Designing a minibinder against a bacterial formylmethanofuran dehydrogenase subunit E family protein

A phenylalanine on a helix, beside a glutamate, marked the site on our target, a bacterial protein of the formylmethanofuran dehydrogenase subunit E family. From there the surface ran across several strands to a proline-rich loop. All structures and binding outcomes here came from computation, and none was measured.

The target sequence was: MRTSNFVMTAGMAHRFAKVWVVMAICGFAPAPAGADELATKSAAAGDAATSRSHAGRNEWNRGREPKDWWNEIENRHGHVGPWNVLGYRMGKAILRECKAEWGDHSVVVTSHIPMRMPYSCILDGLAVGTGNSEGRLDLKSAEVASVEFMHISARPVDRSAKGVVLKPNPAFIRKIEGGTVKDLDRFSKDCEDAPEGELFSITSLPPGNAP

The starting binder was: SRRRVRLADPDRLSASDRATLRRILRENGIDTSKISDKEIDQLAKAVVELYDTDELDVDVFVALFR

The binder had 66 residues, so every higher residue number belongs to the target. At the start, its Ile35, Glu39, Leu43 and Phe65 surrounded target Phe149, while Arg2, Leu50, Tyr51 and Val60 lay along the stretch from Leu205 to Gly208. Each variant was built on, and compared with, the best design so far, called the reference.

The first variant put phenylalanine in place of Tyr51, on the binder's second helix, and ranked about the same. Tyrosine had rested against Pro206 and Gly208, whereas phenylalanine met Leu205 and Pro206. The hydroxyl seemed dispensable, but the reference kept its tyrosine.

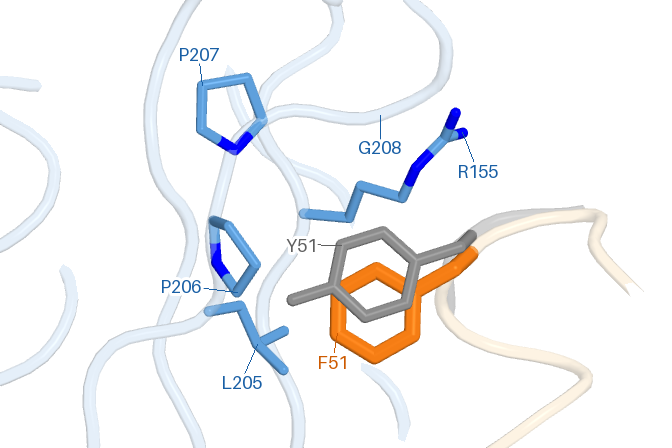
Phenylalanine (orange, new) in place of Tyr51 (gray, old), with target Arg155 and Leu205 through Gly208 in blue. Each close-up shows one of several predicted models, with close polar atoms joined by dashes; the text follows the consensus of the predictions, so the two can differ.

Tyrosine in place of Leu43, on the same helix, together with phenylalanine in place of Tyr51, gave a predicted loss. Leucine had lain against Phe149, and now the binder could not be placed reliably. Since the change at 51 was neutral alone, suspicion fell on the bulkier residue at 43.

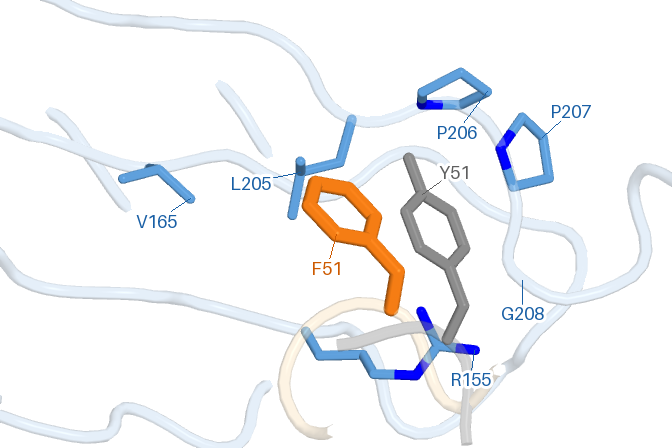
Phenylalanine in place of Tyr51, laid onto the earlier pose near target Leu205 and Pro206.

With asparagine in place of Arg12 and glutamine in place of Glu39, predicted affinity rose. Loop position 12 had no consistent target contact either way. On the second helix, position 39 stayed against Phe149 but lost its hydrogen bond and packing with Ser146, and Val60 eased off Leu205. Removing a negative charge near Glu148 may have helped, though neither substitution was tested alone. Both entered the reference.

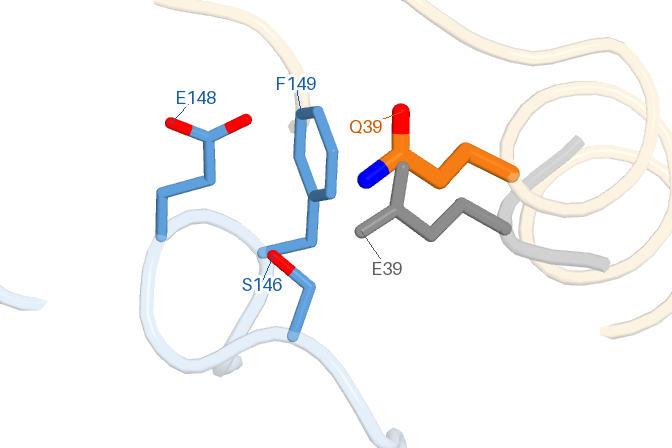
Glutamine in place of Glu39, with target Ser146, Glu148 and Phe149.

Arginine in place of Leu43 brought a large predicted loss. Where leucine had offered Phe149 a compact, nonpolar partner, no dependable binding arrangement remained. These surroundings apparently could not accommodate a long, charged side chain.

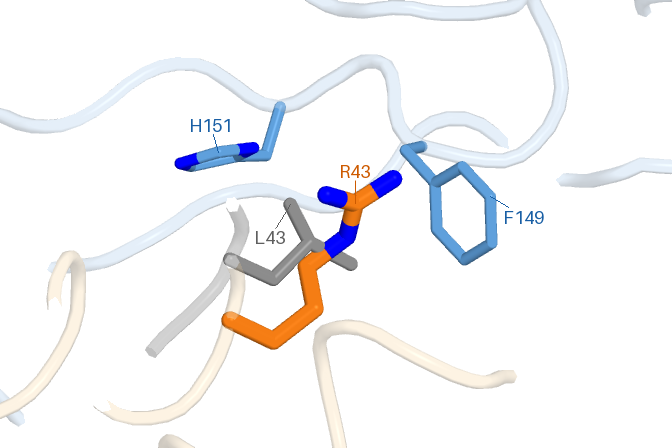
Arginine in place of Leu43, with target Phe149 and His151.

Glutamate in place of Arg66, at the binder's C terminus, ranked worse. Both side chains only grazed Lys167 and Pro170, and Val60 regained Leu205, so the contacts did not explain the cost of reversing this charge.

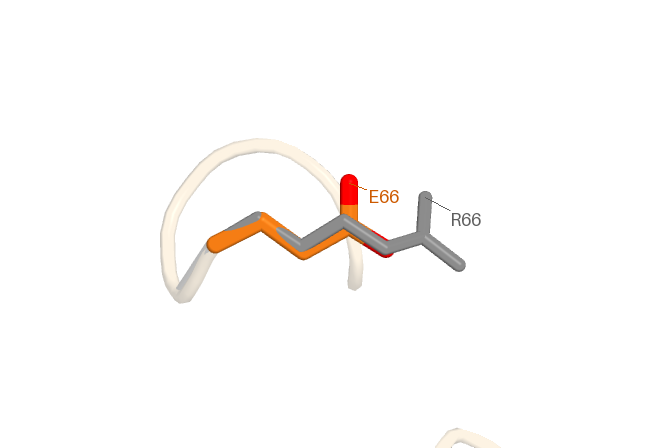
Glutamate in place of Arg66, with no target residue near enough to draw.

Predicted affinity fell with methionine in place of Gln39 and histidine in place of Gln42. Methionine kept Phe149 and added Glu148. Gln42, also on the second helix, had hydrogen-bonded to the Glu143 backbone and touched Val144; histidine turned to Phe149 instead, while Phe65 lost that ring. Crowding around Phe149 was one possible cause.

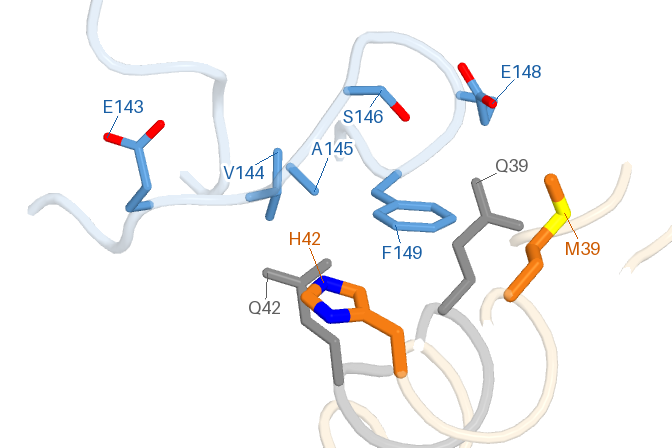
Methionine in place of Gln39 and histidine in place of Gln42, near target Glu143, Glu148 and Phe149.

Leucine in place of Phe65, on the third helix, was predicted to bind worse. It still reached Phe149, but Gln42 lost its hold on Glu143 and Val144. Perhaps the smaller side chain changed how the helices settled.

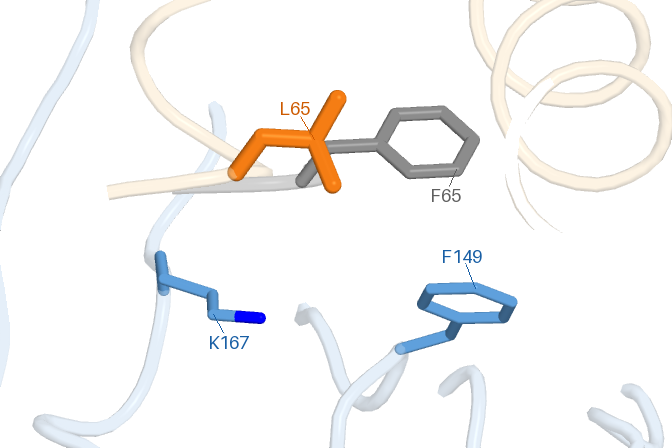
Leucine in place of Phe65, with target Phe149 and Lys167.

Valine in place of Asp59, also on the third helix, yielded a predicted gain and joined the reference. Either residue merely brushed Thr203, but binder Arg2 acquired a hydrogen bond to Ser204. The benefit may have been indirect, or come from shedding a charge at the interface's rim.

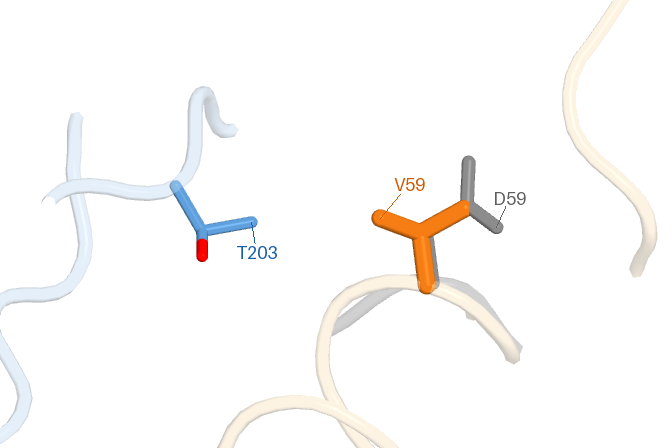
Valine in place of Asp59, beside target Thr203.

A variant with isoleucine in place of Gln42 and arginine in place of Leu43 ranked worse. The binder sat differently, with isoleucine trading Glu143 and Val144 for Phe149. Arginine retained the Phe149 contact and formed a salt bridge with Glu148, apparently too little to offset the rearrangement.

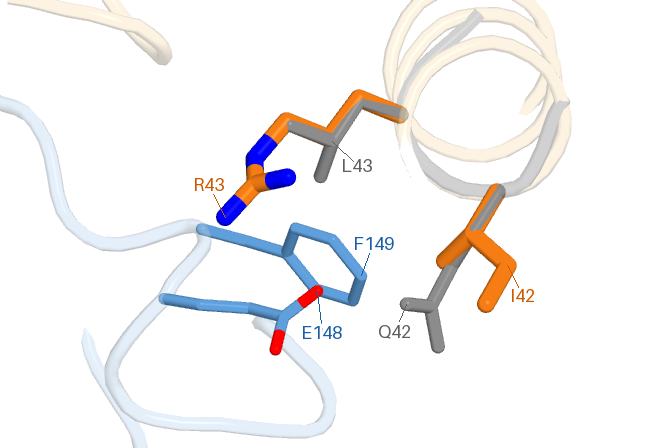
Isoleucine in place of Gln42 and arginine in place of Leu43, near target Glu148 and Phe149, with the old binder laid onto the new pose.

With only isoleucine in place of Gln42, predicted affinity fell sharply. Isoleucine skimmed Glu143 through Ala145, and its side chain could not replace glutamine's hydrogen bond, which probably mattered in this reference. Elsewhere, Arg3 took over from Arg2 at Ser204 and Pro206.

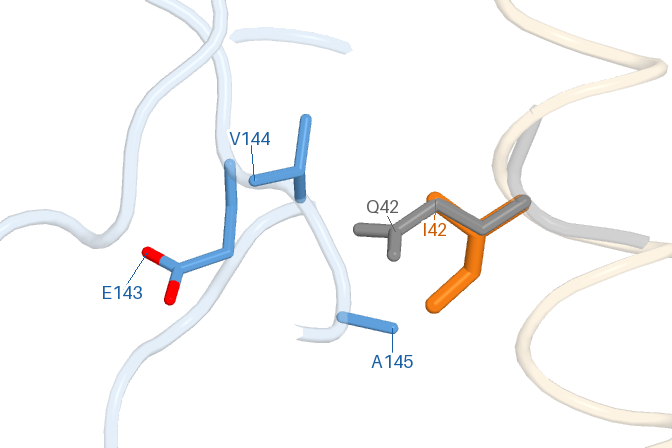
Isoleucine in place of Gln42, near target Glu143 through Ala145, with the old binder laid onto the new pose.

Isoleucine in place of Gln42 plus lysine in place of Arg66 produced a predicted loss. Position 42 lost consistent contact with the target, and Arg3 again replaced Arg2. Lysine, like arginine, hardly reached Lys167 and Pro170, leaving the missing glutamine contacts as the likelier cause.

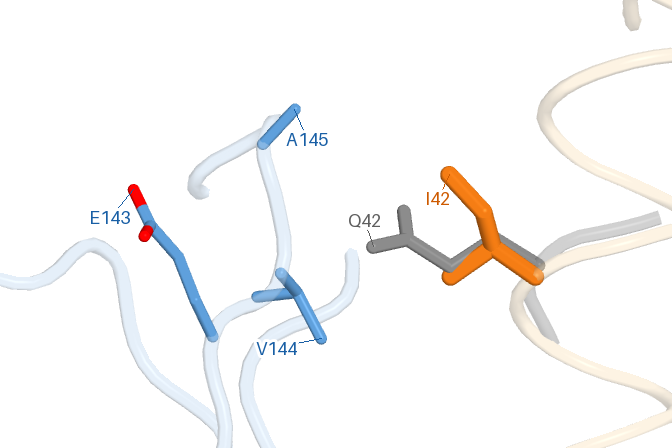
Isoleucine in place of Gln42, with target Glu143, Val144 and Ala145.

Arginine in place of Leu43, now in the reference carrying Val59, ranked far worse. Leucine's contact with Phe149 again gave way to an uncertain placement of the binder, so Val59 had not made arginine acceptable.

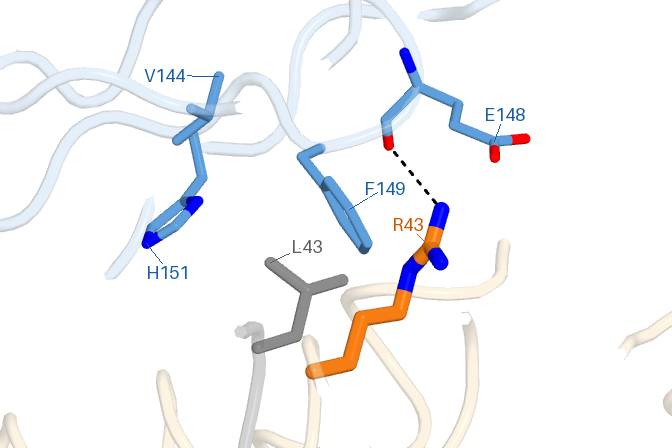
Arginine in place of Leu43, among target Val144, Glu148, Phe149 and His151.

The next variant combined threonine in place of Ser36, arginine in place of Leu43, aspartate in place of Glu49 and methionine in place of Tyr51, and was predicted to bind better. Positions 36, in a loop, and 49, on the second helix, made no lasting target contact before or after. Arginine lay against Phe149 as leucine had, while methionine only skirted the loop that tyrosine had pressed against. Asp57 gained Pro206, but Gln42 lost Val144, Phe65 lost Phe149, and Leu64 lost its backbone hydrogen bond to Lys167. The accompanying substitutions presumably made arginine tolerable, though the contacts did not show how. All four were carried forward.

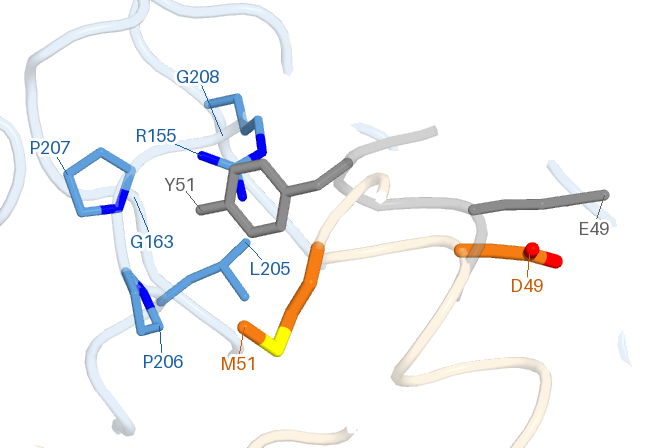
Methionine in place of Tyr51 and aspartate in place of Glu49, with target Arg155 and Leu205 through Gly208.

Methionine in place of Arg2, glutamate in place of Asp57, tyrosine in place of Val60 and valine in place of Ala63 together caused a large predicted loss. Arg2, in a loop, had hydrogen-bonded to Ser204 and shared Pro206 with Asp57, on a strand. On the third helix, Ala63 had met Thr203, with Val60 loosely alongside. No trustworthy arrangement emerged, and either lost hydrogen bonds or added bulk could have been responsible.

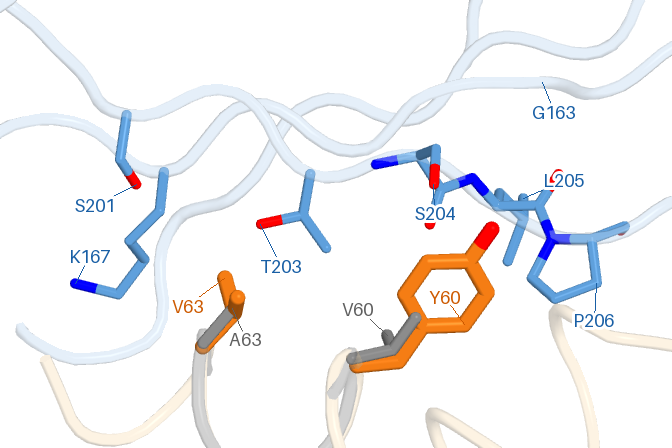
Tyrosine in place of Val60 and valine in place of Ala63, laid onto the earlier pose near target Thr203 through Pro206.

Isoleucine in place of Gln42, in the reference now carrying Arg43, ranked better and was kept. Glutamine no longer had a stable target contact, so there was probably little to sacrifice, and isoleucine added nonpolar packing against Phe149. Gln39 and Arg43 gained hydrogen bonds to Glu148, although Arg43 also approached the like-charged Lys167.

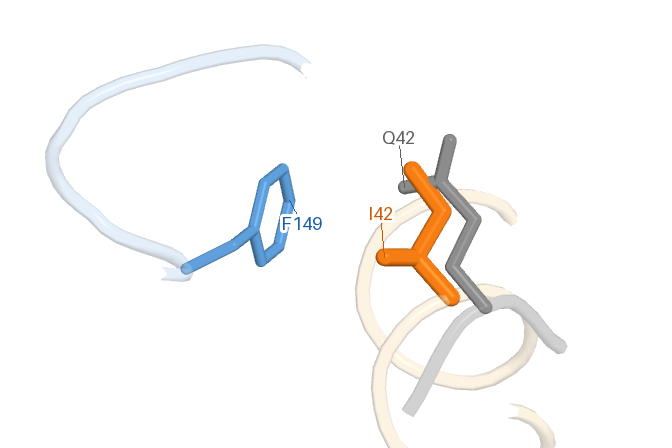
Isoleucine in place of Gln42, beside target Phe149.

That variant was the best overall, predicted to bind far better than the start, with a confidently modelled interface. It carried Asn12, Thr36, Gln39, Ile42, Arg43, Asp49, Met51 and Val59.

Its sequence was: SRRRVRLADPDNLSASDRATLRRILRENGIDTSKITDKQIDIRAKAVVDLMDTDELDVVVFVALFR

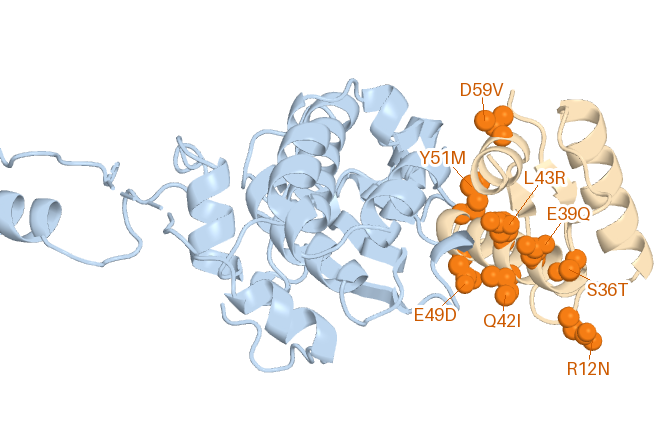
The final complex, with the target pale blue, the binder pale orange and side chains differing from the start as orange spheres.

What, then, did this target want? The predictions favored a helix that surrounded Phe149 and offered polar partners to Glu148, through glutamine at binder position 39, isoleucine at 42 and a salt-bridging arginine at 43. The latter two depended on context: before positions 36, 49 and 51 changed, they ranked worse singly and together, and glutamine at 42 and leucine at 43 were preferred.

Across the rest of the site, the predictions favored a design with Arg2 hydrogen-bonding to Ser204, small Ala63 against Thr203, nonpolar Leu50 and Leu64 against Leu205 and His151, and Met51 and Asp57 against Pro206, with valine rather than aspartate at 59. They argued against leucine at 65, glutamate at 66, and removing Arg2 while enlarging the side chains facing Thr203 through Pro206.